# Shaping a minibinder against an ASCH domain-containing protein

The starting design is a 64-residue minibinder that rests its second and third helices against an ASCH domain-containing protein.

Starting design: SFSRERVPADEELVRRLEELLRTQDPSEFMRRIIEQYLDLARAGKPVPARMIAFLKRYARRFAQ

Target: MTAMLEELRDCVPLTAESTAARFAAQEWTPGGKPRDGVETSWRKDGVRGWIQTFRSGIVRVSFAVWIRDVDESGYFDDVDAVYEEGELALAGFLPEIDNSSFAGHLSEAELTASERDEFIAARKWVLDGRILTAGVVQQDTDLPVMVVVSLEEPAPALT

Predicted starting complex, target first:
């Protein structure tokens, strides 16, 4: 997965089209349901990647590197146990970032209030003027807990 | 990291969840967790901060 992040550093600008081309060139498998002619869902070696486009045209590329279902037969302690497993998985993934070709270009950044609400746990960096995030998320209470690594262009500065 | 932090129950969340139990049909799983929260709140016991965040994410489905 970090090999794909290394490829995306050279992808300027980061667009849905340019990102999809890099996935294809790196032999990721497309999901087969393109949106506006662009494949946004990709898989390789048990990792799911996807491309999100925002109204501003900014693109976020995300990778699910760990996924676990919540045990729905129990109580909140069982949910929290999966969150703790996710935190351990995030911590176990960080050496892959530290051993990457881009590790020397990372500058640690603070989470926004919105990001603190979104993530159960997270780390955030600036990489070549882009935002790299690695975090534990659950998009909804009945969905799996995931460790997701994302790269995105920041919004253009406004005066 | 304060993942194990316990805090007072959020009283607005109590009222919101009681309304959701009356107006929606939560899954058996969600019903158990909602009732666990309400029991702690009614007993005046502190609750895990992550439990409040989890239930607020659930309640967002039914935003008004």
């Amino acid at each position: 997965m970090t090999a794909m992040l290394e490829e995306l550093r050279d992808c300027v600008p980061l667009t849905a089209e340019s990102t999809a081309a890099r996935f294809a060139a790196q032999e990721w498998t497309p999901g087969g349901k393109p949106r506006d002619g662009v494949e946004t869902s990709w898989r390789k070696d048990g990792v799911r990647g996807w491309i999100q486009t925002f109204r501003s045209g900014i693109v976020r590329v995300s990778f699910a590197v760990w996924i676990r279902d919540v045990d729905e037969s129990g109580y909140f302690d069982d949910v929290d146990a999966v969150y703790e497993e996710g935190e351990l998985a995030l911590a176990g993934f960080l050496p892959e970032i530290d051993n990457s070709s881009f590790a020397g270009h990372l500058s640690e950044a603070e989470l926004t209030a919105s990001e603190r609400d979104e993530f159960i746990a997270a780390r955030k960096w600036v990489l070549d003027g882009r935002i790299l995030t690695a975090g534990v998320v659950q998009q909804d209470t009945d969905l799996p807990v995931m460790v997701v690594v994302s790269l995105e262009e920041p919004a253009p500065a406004l005066t | 990291s304060f993942s194990r932090e316990r805090v007072p129950a959020d009283e607005e969340l109590v009222r919101r969840l009681e309304e959701l139990l009356r107006t929606q049909d939560p899954s058996e799983f969600m019903r158990r967790i909602i009732e666990q929260y309400l029991d702690l709140a009614r007993a005046g016991k502190p609750v895990p901060a992550r439990m409040i965040a989890f239930l607020k994410r659930y309640a967002r489905r039914f935003a008004q």

Binder helix 2 follows the target loop around E72 to Y75, while helix 3 reaches the target's D80, Y83 and an acidic loop running from D140 to D142. Side chains from both helices gather around the target's F76.

All structures and binding outcomes here are computational estimates, and none has been measured. Each round makes one or more swaps in the binder, working from the best design so far.

## Round 1: A53V

Problem: What does A53V, a modest enlargement in helix 3, do?

Solution: Predicted binding is weaker. Neither alanine nor valine makes steady contact with the target, but the binder's R57 loses its hydrogen bond to target Y83. The branched side chain may disturb the helix enough to act indirectly.

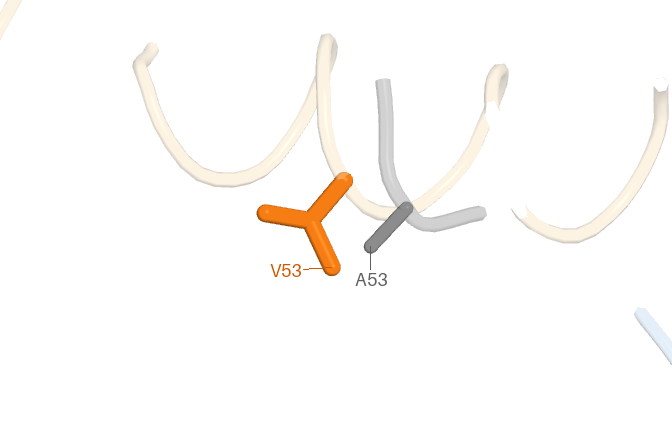
A53V, with no target residue near enough to draw; close-ups show old side chains in gray, new ones in orange and target residues in blue. Dashes in these pictures mark polar contacts in a single prediction; only those that persist from model to model count as bonds in the text.

## Round 2: R32M+R57Y

Problem: How does the design fare when R32M+R57Y replaces two arginines with neutral residues?

Solution: It comes out far behind in the prediction, with no reliable placement on the target. Binder R32 had hydrogen-bonded to the backbone of target E72 and G74, and binder R57 to target Y83. Methionine's side chain cannot donate such bonds, though either swap could be responsible.

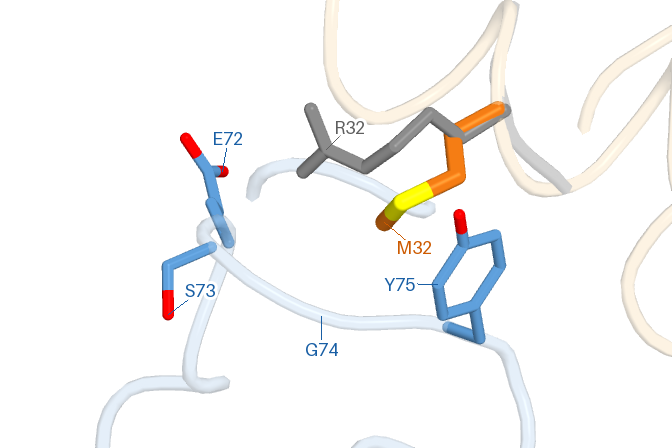
R32M laid onto the earlier pose, beside target E72, S73, G74 and Y75.

## Round 3: I33R+P48E

Problem: What happens when I33R+P48E puts charges at two nonpolar positions?

Solution: The pair is predicted to diminish binding sharply, and the docking becomes uncertain. Binder I33 had rested against target Y75 and F76, and binder P48 against F76. Charged groups are costly to remove from water, so they probably suit this aromatic patch poorly.

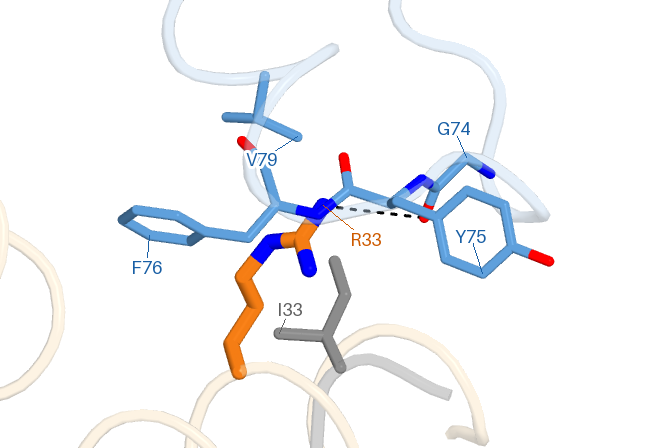
I33R with target G74, Y75, F76 and V79.

## Round 4: R50V+R57K

Problem: Does R50V+R57K, which shortens two side chains in helix 3, help or hurt?

Solution: Predicted binding is much weaker, and no dependable pose emerges. Binder R50 had lain against target F76, formed salt bridges with D80 and E87, and hydrogen-bonded to the I120 backbone. Valine offers none of that polar chemistry, while lysine at binder position 57 may fall short of target Y83.

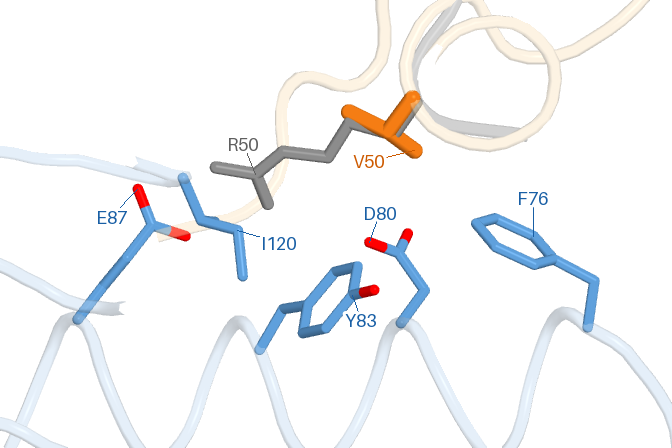
R50V laid onto the earlier pose, near target F76, D80, E87 and I120.

## Round 5: R50V+F54T

Problem: What if that valine has a different partner, as in R50V+F54T?

Solution: This is computed to be strongly unfavorable, leaving the binder without a clear placement. Binder F54 had nestled against target F76, V79 and T141. Threonine is probably too small to fill that space, and both new residues are relatively poor helix formers.

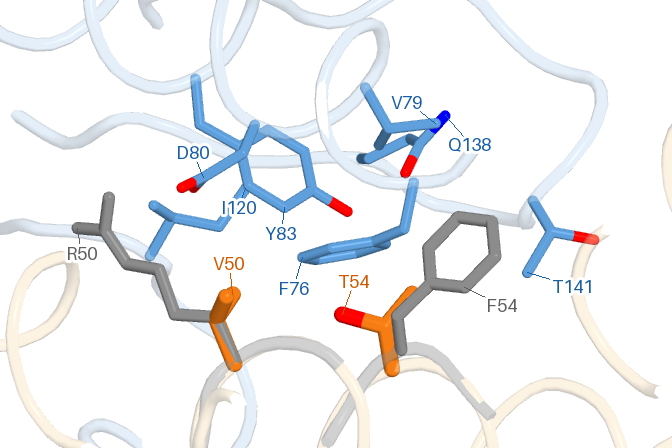
R50V+F54T laid onto the earlier pose, near target F76, V79, D80 and T141.

## Round 6: R50S+F54Y

Problem: How do the same positions respond to the hydroxyl groups of R50S+F54Y?

Solution: The variant comes out behind in the prediction, and its pose is too uncertain to read contacts from. Tyrosine preserves the aromatic ring, whereas serine may be too short to reach target D80 or cover F76. This round alone cannot separate their effects.

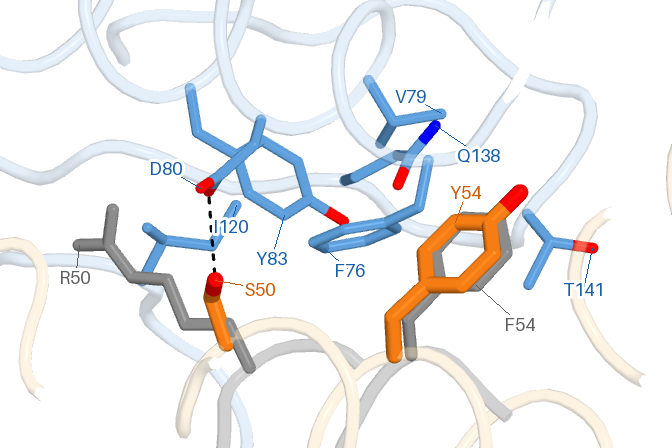
R50S+F54Y with target F76, V79, D80, Y83 and T141.

## Round 7: R32Y

Problem: What does an aromatic ring do when R32Y is made alone?

Solution: It is predicted to diminish binding greatly, with no trustworthy pose. Besides bonding to the target backbone, the arginine had lain along target S73 and Y75. A flexible, positive side chain seems to suit this acidic loop better than a rigid, neutral ring.

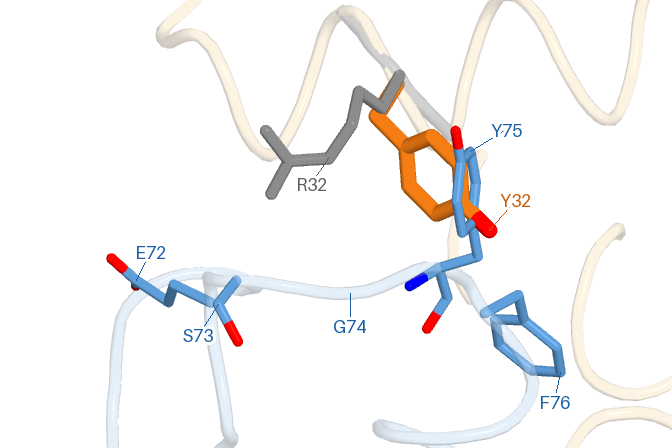
R32Y laid onto the earlier pose, along target E72 to F76.

## Round 8: R32Q+F54E

Problem: Where does R32Q+F54E, which makes the binder less positive, leave the design?

Solution: It falls far behind in the prediction and has no settled position on the target. Glutamate replaces the ring that met target F76 and V79, while glutamine removes a positive charge near target E72. Both plausibly work against a surface that is hydrophobic in the middle and acidic around the edges.

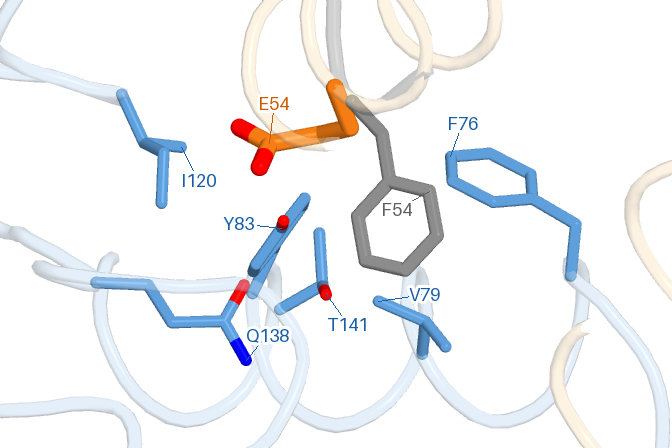
F54E laid onto the earlier pose, near target F76, V79, Y83 and T141.

## Round 9: Q36Y

Problem: What follows when Q36Y trades an amide in helix 2 for a ring?

Solution: Predicted binding is far weaker, and the complex cannot be modelled reliably. Binder Q36 had leaned on target Y75 and hydrogen-bonded to the F76 backbone. The bulkier tyrosine probably cannot reproduce that geometry. The starting design is still the best design so far.

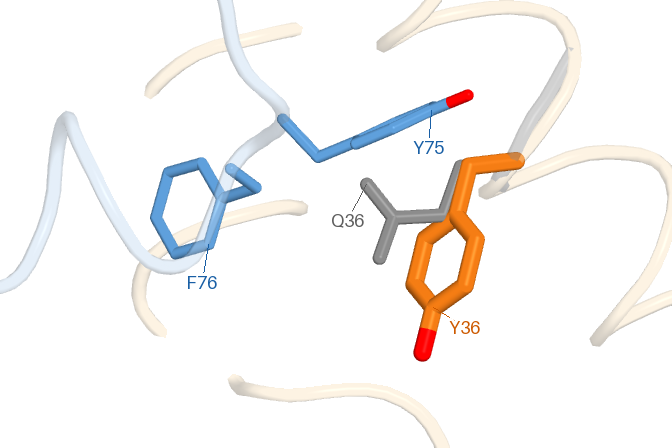
Q36Y laid onto the earlier pose, beside target Y75 and F76.

## Round 10: F2G+F29V

Problem: What is the effect of removing two phenylalanines with F2G+F29V?

Solution: Predicted binding is stronger, and both swaps are carried forward. Binder position 2 has no steady target contact before or after. Binder F29 had touched target V70, E72 and V79, whereas valine keeps only E72.

Nearby contacts rearrange around target G74: binder R32 and I33 now press against it, and Q36 bonds to its backbone. R32 also gives up its backbone hydrogen bonds and its contact with target Y75. The smaller residue at 29 may let helix 2 settle more comfortably, although neither swap is tested alone.

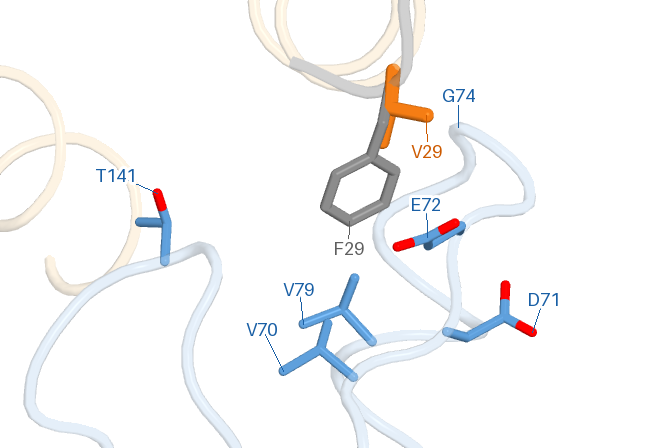
F29V with target V70, E72, G74 and V79.

## Round 11: M30N+R32Q

Problem: How do two amides in helix 2, M30N+R32Q, compare with the best design so far?

Solution: They are computed to be unfavorable. Binder M30 had only grazed target T141, while asparagine hydrogen-bonds to T141 and D142; binder Q32 keeps the contact with target G74. These contacts do not explain the decline, though the lost positive charge may contribute.

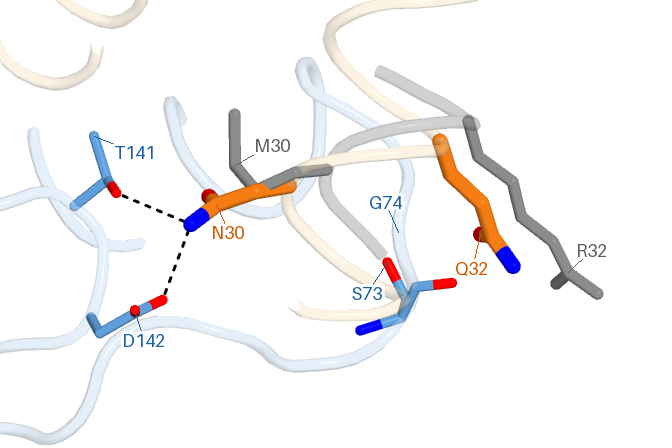
M30N+R32Q with target S73, G74, T141 and D142.

## Round 12: V29Y+R50F

Problem: What happens when V29Y+R50F adds a ring to each interface helix?

Solution: Predicted binding is much weaker, with no convincing docked arrangement. Tyrosine restores bulk where valine had met target E72. Phenylalanine cannot replace the arginine's polar links to target D80 and E87. Either change, or both, could account for the drop.

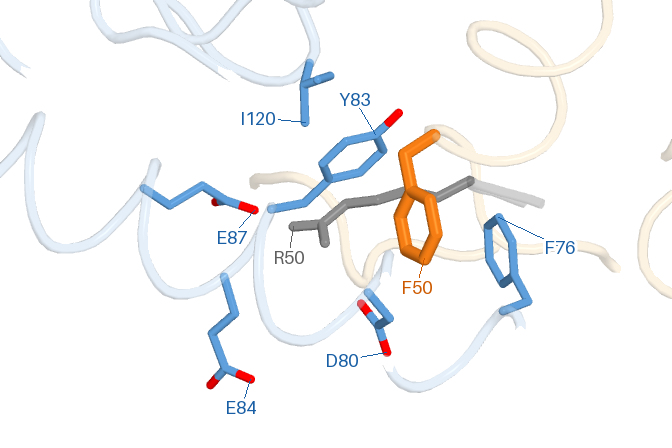
R50F with target F76, D80, Y83 and E87.

## Round 13: R57I

Problem: How does a branched, nonpolar side chain fare in R57I?

Solution: The swap is predicted to diminish binding. Isoleucine sits against target D140 and T141, but the hydrogen bond to Y83 disappears. Helix 2 also changes partners: binder R32 and I33 move from target G74 to Y75, and binder Q36 loses its bond to G74. Nonpolar contact with an acidic loop appears to be a poor trade for arginine's reach and charge.

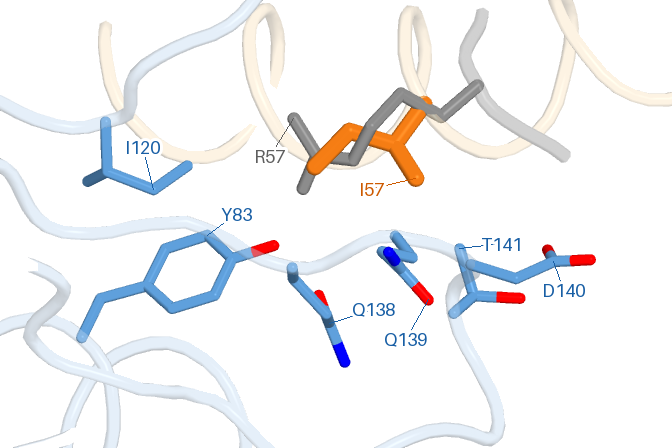
R57I with target Y83, Q138, D140 and T141.

## Round 14: F54Y

Problem: What does F54Y do as a single swap?

Solution: It is predicted to boost binding and joins the best design so far. Tyrosine retains the contacts with target F76, V79 and T141 and also reaches Y83, suggesting a fuller fit. This casts suspicion on R50S in round 6, although that round began from a different design.

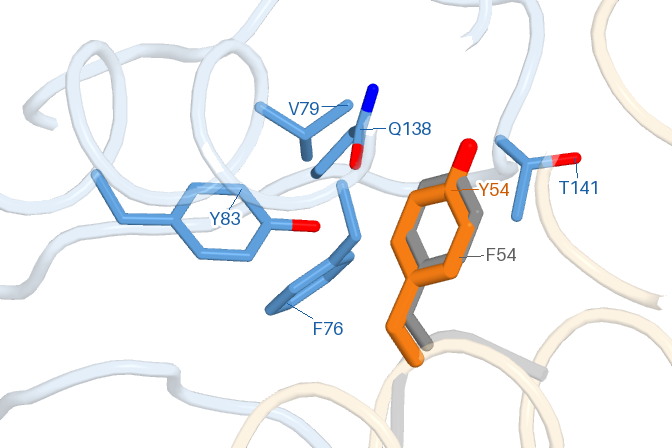
F54Y with target F76, V79, Y83 and T141.

## Round 15: R32K+R50N

Problem: What comes of replacing two arginines with R32K+R50N?

Solution: The pair comes out ahead in the prediction, and both swaps are kept. Lysine preserves the positive charge and the contact with target G74. Asparagine still lies against target F76 and Y83, with a hydrogen bond to D80 in place of the salt bridges to D80 and E87.

Those salt bridges therefore look dispensable here, perhaps because a polar group still reaches D80. The gain cannot be assigned to either swap alone.

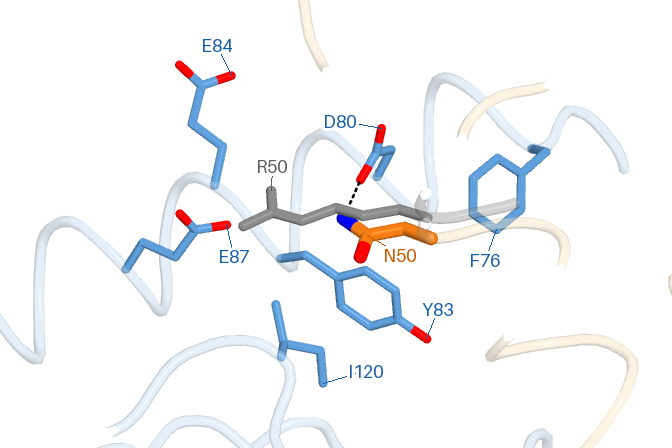
R50N with target F76, D80, Y83 and E87.

## Round 16: M30A

Problem: What does trimming a methionine in helix 2 with M30A do?

Solution: Predicted binding is far weaker, and the pose becomes unreliable. Binder M30 had merely brushed target T141, which hardly explains so large an effect. Methionine may instead support the binder's own fold.

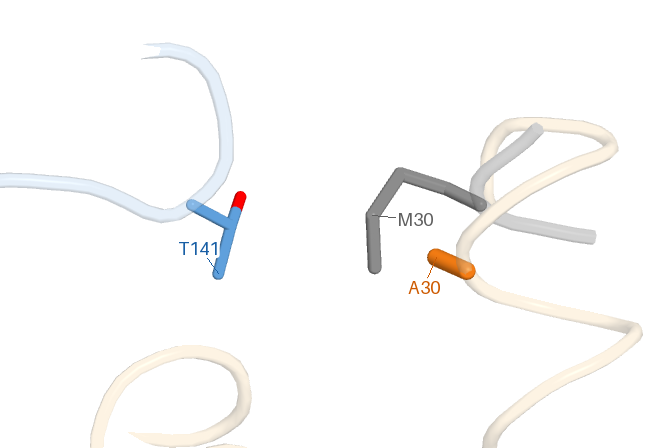
M30A beside target T141.

## Round 17: Q36E+P46L

Problem: How does the design respond to Q36E+P46L, in helix 2 and the following loop?

Solution: The pair is computed to be highly unfavorable, with no well-defined complex. Binder Q36 had bonded to the backbone of target G74 and F76; glutamate lacks its donor group and brings negative charge toward an acidic surface. Binder P46 had no steady target contact, but replacing it could loosen the loop.

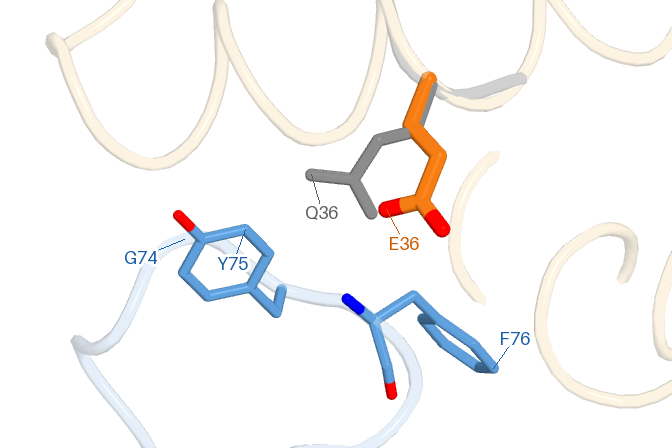
Q36E laid onto the earlier pose, beside target G74, Y75 and F76.

## Round 18: V29I

Problem: What difference does the one extra carbon of V29I make?

Solution: The variant lands far behind in the prediction and is set aside. Isoleucine touches target E72 just as valine does, so the contacts leave the result unexplained. Limited room beside this target loop is one possibility.

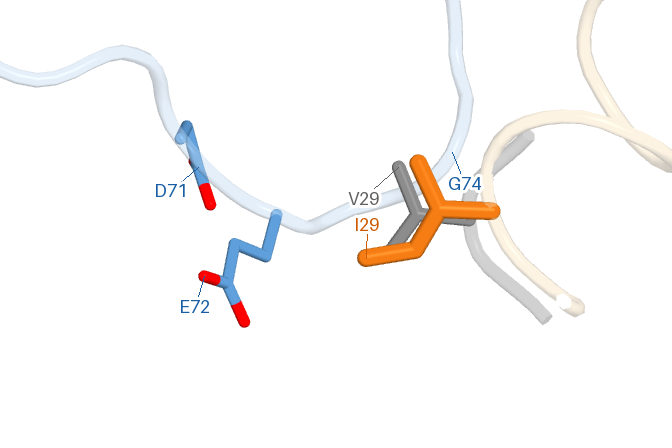
V29I with target D71, E72 and G74.

## The resulting design

The best design overall comes from round 15 and carries F2G+F29V+R32K+R50N+F54Y. Its predicted binding is much stronger than that of the start, and its interface is modelled with confidence. In that model, binder R4 also forms a salt bridge with target D80, and binder R57 bonds to the backbone of target Q138.

Final design: SGSRERVPADEELVRRLEELLRTQDPSEVMRKIIEQYLDLARAGKPVPANMIAYLKRYARRFAQ

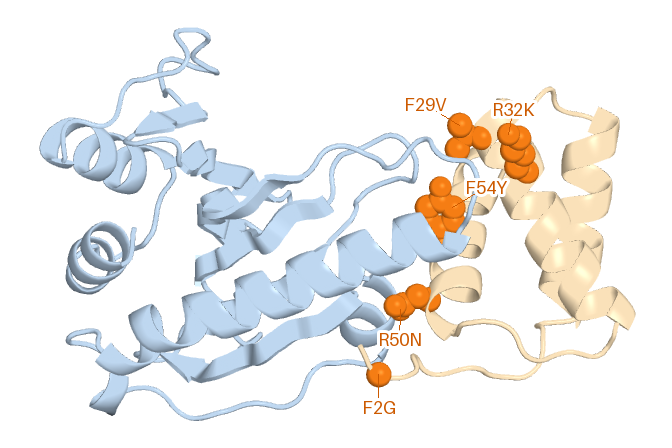
The whole final complex, with the target in pale blue, the binder in pale orange and side chains that differ from the start as orange spheres.

## What this target wants from a binder

The predictions favor a largely nonpolar cradle for target F76, built from binder I33, P48, M51 and an aromatic residue at 54, where tyrosine does better than phenylalanine. Along the target loop from E72 to Y75, they favor a compact valine at binder position 29, a flexible positive residue at 32 and a glutamine at 36 to bond with the backbone.

On helix 3, position 50 seems to need a polar side chain that both covers target F76 and reaches D80, as asparagine and arginine do. Arginine is favored at 57, facing target Y83. Binder R61 pairs with target D140 and D142, though no round tests it.

The predictions argue against extra bulk at binder positions 29 and 53, tyrosine at 32 or 36, isoleucine at 57 and alanine at 30, despite how little positions 30 and 53 touch the target. Less certainly, because the evidence comes from paired swaps, they also disfavor charges in the cradle, an acid at 36, and nonpolar or very short side chains at 50.